The surface that this binder covers on the 2'-5' RNA ligase from Pseudonocardiaceae is made largely of loops, with some strand and helix. Aromatic rings and histidines lie there among acidic and other polar groups. The binder is a helical miniprotein of 67 residues. All structures and binding effects described here, however plausible, are computed rather than measured.

Target sequence: MLVGVPPQATHTAVLVLVPEAEPVVGALRDRLDPSAPQGVPAHVTVLFPFVPAQAVDAATVDRLRRAVAGVGRFDATFDAVRWFGEDYVWLAPSPAAPFAELTERVHRAFPDHPPYEGEHEPVPHLTVGYRRHSSLEALQRAADDLAPRLPITAGIDRVHLLAGSFEGDWRVVAEAPLDRRPGTGHRR

Starting binder: PKGMTNKELKKTARKLEKDLLKFVKKLKKELDKLKGVFSDEELNEIFDYKTIKYYKKIAKYFIDLFY

Modelled complex:
């Protein structure tokens, strides 16, 4: 058991939180993304579902930290509105490769936890809205509202471990810093 | 015109969602135990194929909320 994991938490997620996106996407996500009212800030997912919340301990966090420590800090620009089918509207990061490398490293360190349990390709993305939580028309309007407000520039220097449940109450319970030196994944 | 107000319907819907989430959590926990012991083929012999499909749809629902 790790200090800070709530006793009611069931799931964890490894995310890159993107506070620089909140002024642009925060109100949209509150209405259109079911994770936002559950307490998950604007983010790019590295790996979800991660280790079950009640199985997380200091060794888990140390292994996560070692997995990501080899990735250099980088800047990302969210400069395009993209879609998965008609179901999700999201922002595309540039470069995407360092986010994909984070996912690959974390999954290699925790092979029992494949991204999305194999249900989705782990394409780096910052979700703004989900059709089943809103409507196609609402997503189309959001895409139009977002376009003139891009790009969003963010410095990426760590990943965050969040714990929560289906009822919500998602909270940051640990952080894992990236390498202080800009890495070979810088600019692709 | 309706037997329940919109406020009462919203309260009922939120209760249903909470109960569904508890149910999905229980199913995932129990299935994780079985997947540690039985192969997918063995599980298909233990459970009706509709039961497996329903569980998979519930599991996917949770994944989709955070995609």
């Amino acid at each position: 058991m790790l200090v800070g994991v709530p006793p009611q938490a069931t799931h964890t997620a490894v995310l890159v939180l993107v506070p620089e996106a909140e002024p642009v996407v925060g109100a949209l996500r509150d209405r259109l993304d079911p994770s936002a009212p559950q307490g998950v800030p604007a983010h790019v997912t590295v790996l979800f579902p991660f280790v079950p919340a009640q199985a997380v301990d200091a060794a888990t966090v140390d292994r996560l930290r070692r997995a990501v420590a080899g990735v250099g800090r980088f800047d990302a620009t969210f400069d395009a509105v993209r879609w998965f089918g008609e179901d999700y509207v999201w922002l595309a990061p540039s470069p995407a490769a360092p986010f994909a490398e984070l996912t690959e490293r974390v999954h290699r360190a925790f092979p029992d936890h494949p991204p999305y349990e194999g249900e989705h390709e782990p394409v780096p993305h910052l979700t703004v809205g989900y059709r089943r939580h809103s409507s196609l028309e609402a997503l189309q309007r959001a895409a139009d509202d977002l376009a003139p407000r891009l790009p969003i520039t963010a410095g990426i220097d760590r990943v965050h471990l969040l714990a929560g449940s289906f009822e919500g109450d998602w909270r940051v319970v640990a952080e894992a810093p990236l390498d202080r030196r800009p890495g070979t994944g810088h600019r692709r | 015109p309706k037997g329940m107000t919109n406020k009462e319907l919203k309260k009922t819907a939120r209760k249903l969602e909470k109960d569904l989430l508890k149910f999905v959590k229980k199913l995932k926990k129990e299935l994780d135990k079985l997947k540690g012991v039985f192969s997918d083929e063995e599980l298909n012999e233990i459970f009706d194929y509709k039961t497996i499909k329903y569980y998979k749809k519930i599991a996917k629902y949770f994944i989709d909320l955070f995609y």

The starting binder is the first reference, the best design so far, against which a new design is judged. Its first helix rests on target Phe166, and the end of its second helix and its C-terminal tail supply the remaining contacts.

The first design combines K28M and D64M and ranks worse than the reference. Binder Lys28, in the first helix, only grazes target His11, whereas tail residue Asp64 hydrogen-bonds to target His120 and, through its backbone, to Tyr88. Methionine cannot replace the carboxylate, which may explain the decline, but the variant has no reliable placement on the target.

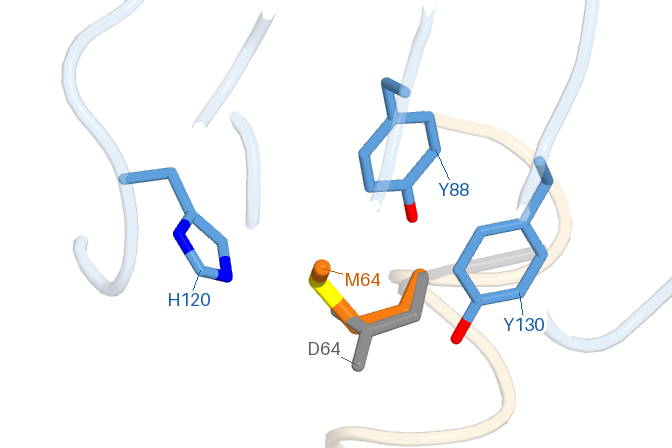
D64M near target Tyr88, His120 and Tyr130, with the old side chain gray, the new one orange and target residues blue. Here and below, any dashes link polar atoms that lie close in one sampled model; the text goes by what most predictions agree on, which may be fewer bonds.

With D64E and Y67P, both in the tail, the predicted effect is negative. Binder Tyr67 sits among target Phe84, Tyr88, Tyr116, His120 and His125. The new binding mode is uncertain, but proline removes the aromatic ring and constrains a backbone that hydrogen-bonds to the target.

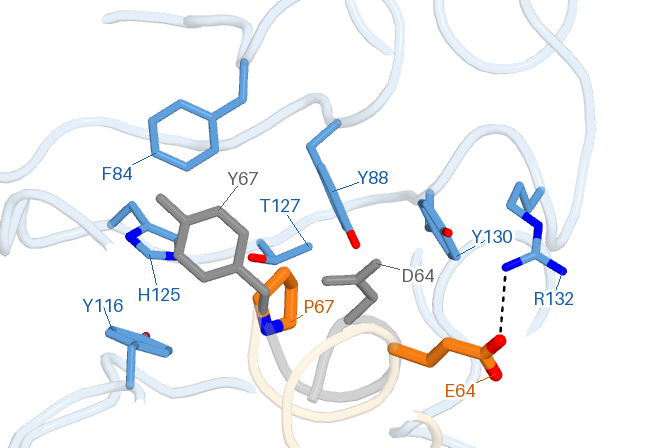
Y67P and D64E near target Phe84, Tyr88, Tyr116 and His125.

Pairing K60P with D64E scores below the reference. Binder Lys60, late in the second helix, lies against target Glu119. Proline might disturb that turn, or the longer glutamate might misalign the bond to target His120; without a dependable model, neither can be singled out.

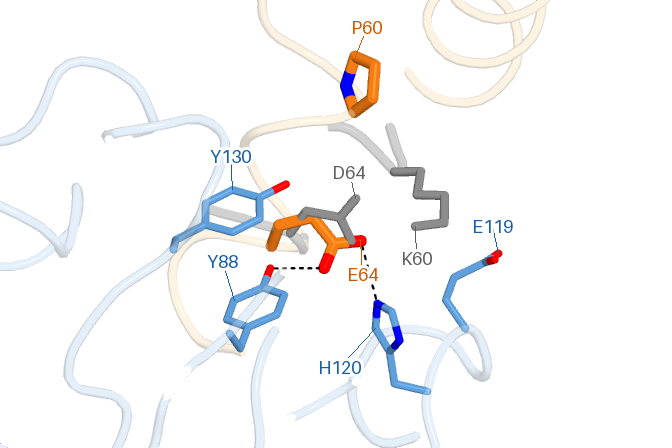
D64E and K60P near target Tyr88, Glu119, His120 and Tyr130.

K60M with F62S is predicted to be harmful. Binder Phe62, in the second helix, meets the rings of target His11 and Phe166. Serine is probably too small and polar to do the same, although the altered complex cannot be modelled with confidence.

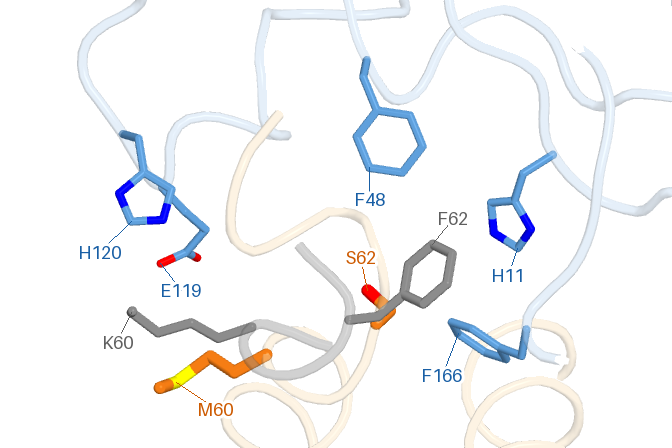
K60M and F62S, laid onto the reference pose, near target His11, Glu119 and Phe166.

The design carrying F62D and F66I ranks worse. It puts a charge where binder Phe62 meets target rings, and shrinks tail residue Phe66, which touches target Ser35, Gln38, Phe48 and Trp170. Poorer nonpolar packing is a plausible cause, but no clear placement emerges.

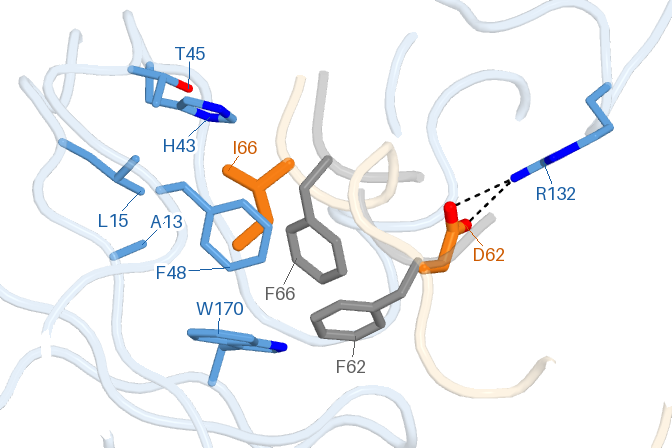
F66I and F62D near target His43, Phe48 and Trp170.

Introducing K60N and Y67N has a negative predicted effect. Asparagine is shorter than the lysine that reaches target Glu119, and it offers little surface to the target rings around binder position 67. The new contacts are unresolved, so the cost of each loss is unknown.

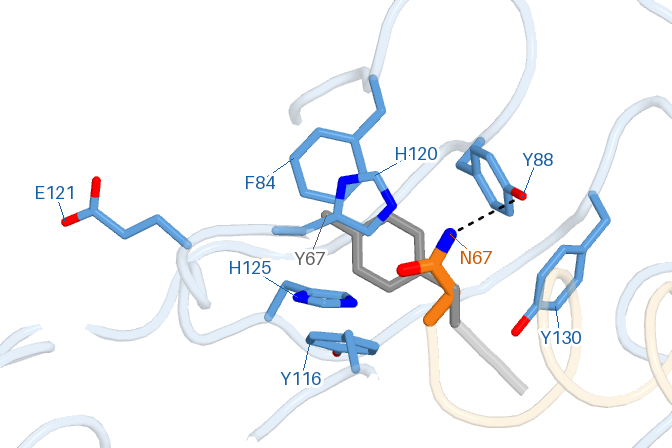
Y67N among target Phe84, Tyr88, Tyr116, His120 and His125.

Together, D64M and Y67V score below the reference. This variant also lacks a trustworthy pose. Both new side chains are nonpolar, which suggests that hydrophobicity alone does not replace the tail's combination of carboxylate and aromatic ring.

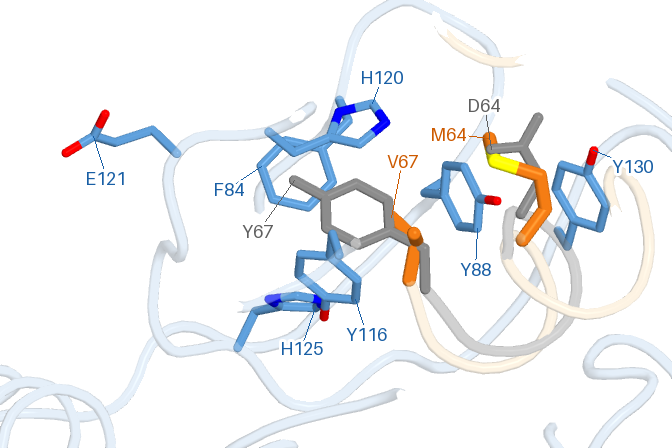
Y67V and D64M near target Tyr88, Tyr116, His120 and Tyr130.

The design with T51V and I63V ranks far better and becomes the reference. Binder position 51, in the second helix, has no lasting target contact before or after. In the tail, Val63 keeps isoleucine's contacts with target Pro49 and Tyr116 and exchanges Glu117 for Glu119. The binder shifts: its Ala13 meets target Phe166 and its Arg14 forms a salt bridge with target Glu167, while its Lys25 and Lys60 lose their contacts. This reseating may account for the gain, though neither mutation is isolated.

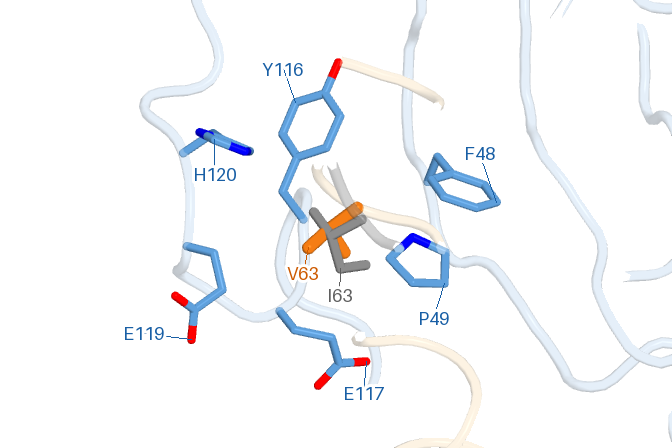
I63V beside target Pro49, Tyr116, Glu117 and Glu119.

For E17Q with I58V, the predicted effect is strongly negative. In the reference, binder Glu17 on the first helix hydrogen-bonds to target Thr10 and the backbone of Phe166, while binder Ile58 on the second leans on target His11. A neutral amide may accept those bonds less well, and valine has less reach, but the variant's position is too uncertain to tell.

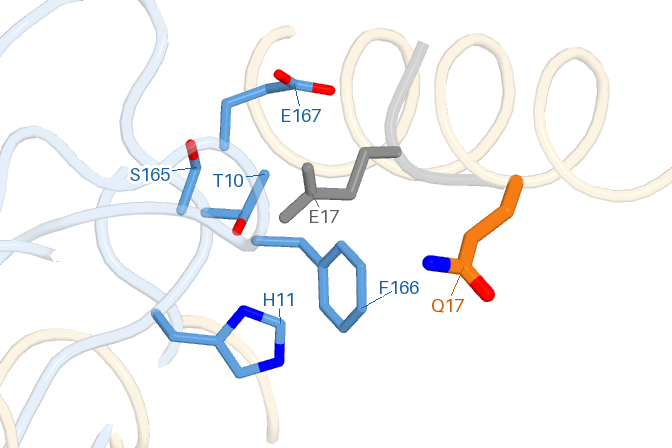
E17Q, laid onto the reference pose, near target Thr10, Ser165 and Phe166.

F47Y and D48N, neighbours in the second helix, score far above the reference, and both are carried forward. Binder Phe47 simply rests on target Gln54 and Ala55; tyrosine adds a hydrogen bond to the Gln54 backbone. Binder Asp48 hardly reaches target Ala55, whereas asparagine lies against it and hydrogen-bonds to target Asp57, plausibly relieving repulsion between the acids. Binder Val51 and Ile52 also gain contact with target Ala55, although binder Tyr55 and Lys56 give up some interactions.

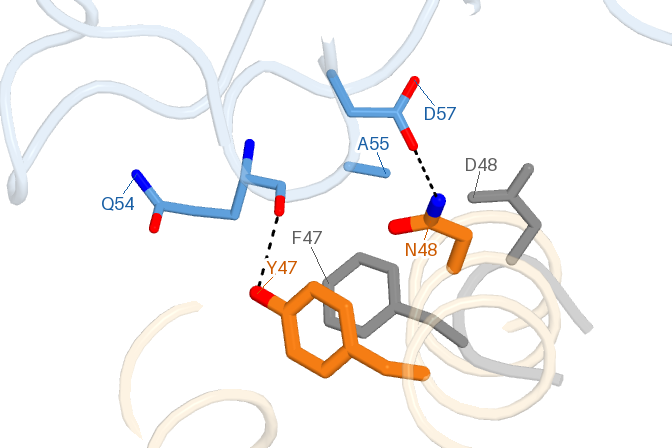
F47Y and D48N facing target Gln54, Ala55 and Asp57.

Combining L21H with F66I is predicted to be very harmful. In the first helix, histidine keeps leucine's contacts with target Gln8 and Thr10 and adds a bond to the Gln8 backbone. Binder Phe66 by now reaches target Ala13, Leu15 and Val40, with backbone hydrogen bonds to target Thr45 and Tyr116. Isoleucine loses these, keeping target His43, Phe48 and Trp170. The bond from binder Glu17 to target His11 also disappears, so the cause need not lie in the tail.

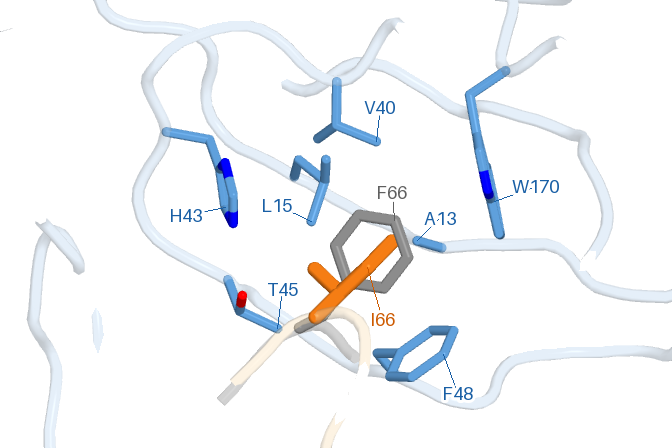
F66I among target Ala13, Leu15, Val40, His43, Phe48 and Trp170.

With K60P and F66V, the design ranks better and becomes the reference. Binder position 60 only brushes the target as either lysine or proline. Binder Val66 keeps the same partners as isoleucine did, and binder Leu65 gains contact with target Phe166. These contacts do not readily explain the improvement. They do suggest that the ring at 66 is dispensable, and that L21H may have contributed to the preceding decline.

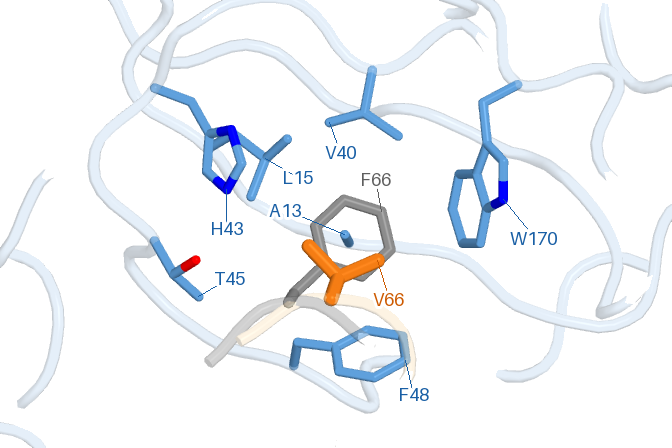
F66V among target Ala13, Leu15, Val40, His43, Phe48 and Trp170.

N6Y with V63L is predicted to be harmless, ranking about level, and the reference stays. Binder position 6, in the first helix, trades a hydrogen bond to target Arg132 for packing against Tyr130, Arg132 and His133. Binder Leu63 keeps valine's partners and adds target Glu119, while binder Asp64 switches its bond from target His120 to Tyr130. Gains and losses appear to cancel.

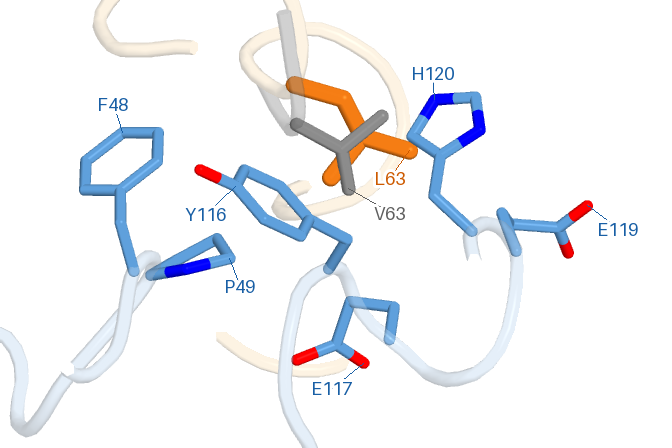
V63L beside target Pro49, Tyr116, Glu117 and Glu119.

The pair R14M and A59W scores below the reference. Methionine still touches target Glu167 but cannot form arginine's salt bridge. In the second helix, tryptophan extends beyond alanine's contact with target Glu117 to Phe48 and Pro49, and binder Val63 loses its hold on target Pro49, Tyr116 and Glu117. The large ring seems to gain surface at a neighbour's expense.

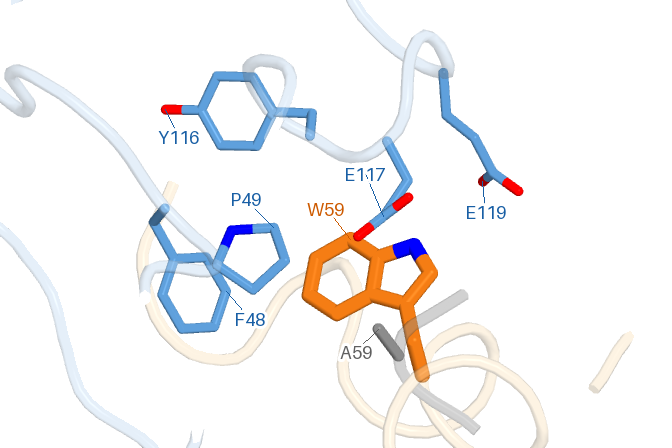
A59W near target Phe48, Pro49, Tyr116 and Glu117.

A design bearing R14Y and K28F in the first helix ranks far worse. Tyrosine remains against target Glu167 without the salt bridge. Binder Lys28 only skims target Gln54, and phenylalanine finds no steady partner, while binder Tyr47 loses its packing on Gln54. Both replacements of Arg14 accompany a decline, which points to its charge without isolating it.

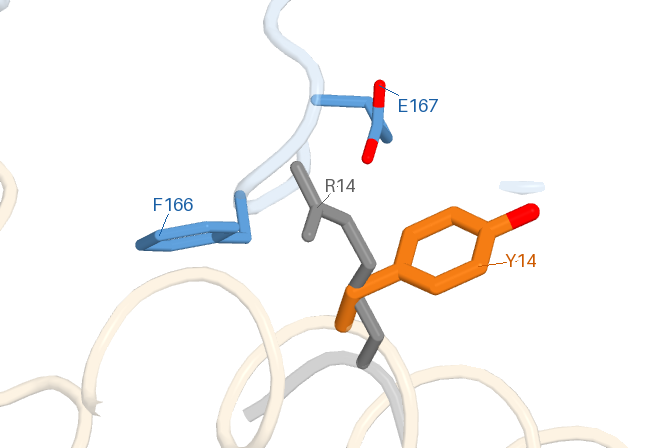
R14Y beside target Phe166 and Glu167.

When D64S joins Y67M, the predicted effect is strongly negative. Serine loses aspartate's bond to target His120, methionine makes only glancing contact with the target rings that surround tyrosine, and the binder shifts. The tail's acid and ring together probably help to hold the pose.

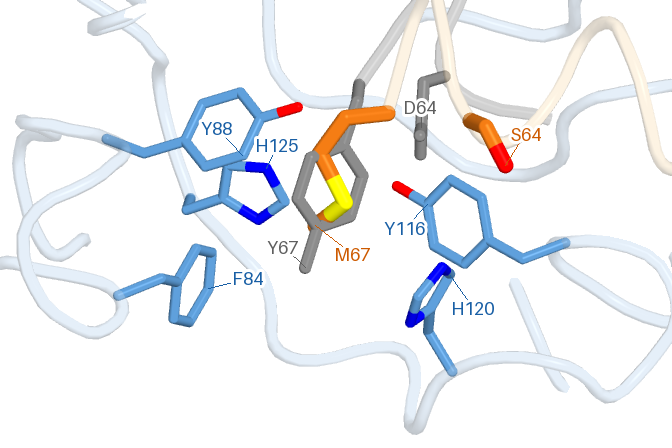
Y67M and D64S near target Phe84, Tyr88, Tyr116, His120 and His125.

Y47Q and V51W together score far below the reference. Binder Tyr47 bonds to the backbone of target Gln54, and binder Val51 fits against target Pro52 and Ala55. Glutamine may fall short of that backbone and tryptophan may crowd the fit, though no reliable structure shows either.

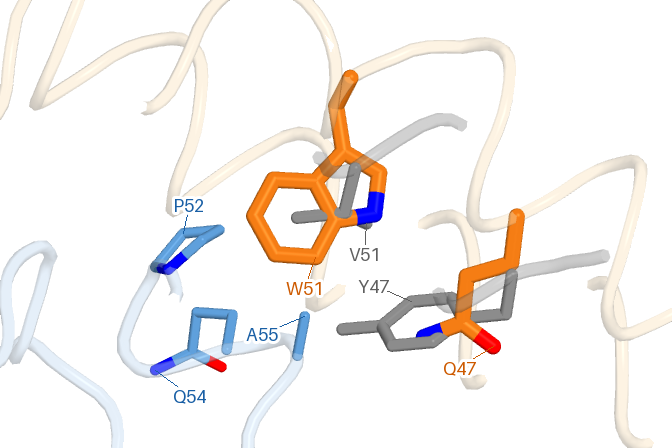
V51W and Y47Q, laid onto the reference pose, near target Pro52, Gln54 and Ala55.

The combination of Y47L and F62Y ranks far worse. Leucine lacks tyrosine's hydroxyl, loses the bond to target Gln54 and scarcely meets the surface. Binder Tyr62 keeps target His11 and Phe166 and adds Phe48, yet binder Glu17, Ile52 and Val66 lose interactions with target His11, Ala55 and Trp170, respectively. Either mutation could underlie this wider loosening.

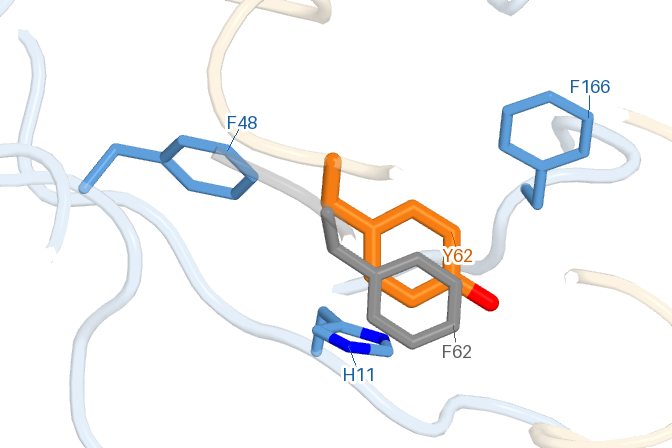
F62Y among target His11, Phe48 and Phe166.

The best design overall carries F47Y, D48N, T51V, K60P, I63V and F66V. It ranks far better than the start, and its interface is predicted with confidence.

Final binder: PKGMTNKELKKTARKLEKDLLKFVKKLKKELDKLKGVFSDEELNEIYNYKVIKYYKKIAPYFVDLVY

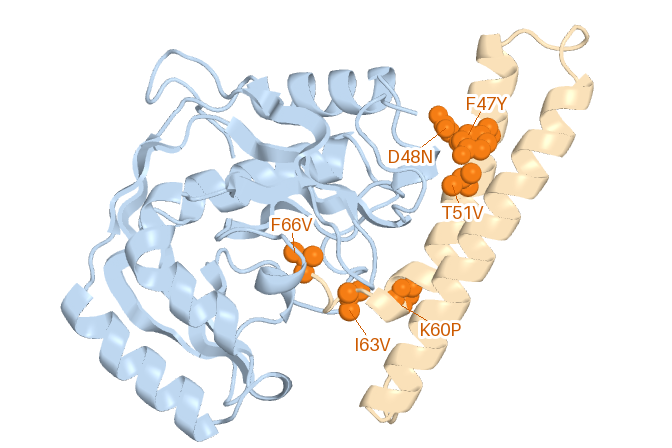
The whole final complex, with the target pale blue, the binder pale orange and side chains that differ from the start as orange spheres.

The predictions favor a binder that engages this target with both helices and the tail, although paired mutations leave each residue's share an inference. On the first helix, they favor an acid at 17 to hydrogen-bond with target Thr10, His11 and the Phe166 backbone, arginine at 14 opposite target Glu167, and leucine at 21. On the second, they favor tyrosine at 47 to reach the target Gln54 backbone, a neutral amide at 48 facing target Asp57, compact nonpolar residues at 51 and 59, and phenylalanine at 62 against target His11 and Phe166.

In the tail, the preferred pattern is valine or leucine at 63 on target Pro49 and Tyr116, aspartate at 64 for target His120, a nonpolar residue at 66, where valine suffices, and tyrosine at 67 within the target's aromatic cluster. The predictions disfavor removing that terminal ring, neutralizing binder positions 14, 17 or 64, giving up the tyrosine at 47, or placing tryptophan at 51 or 59, where small side chains already meet the target.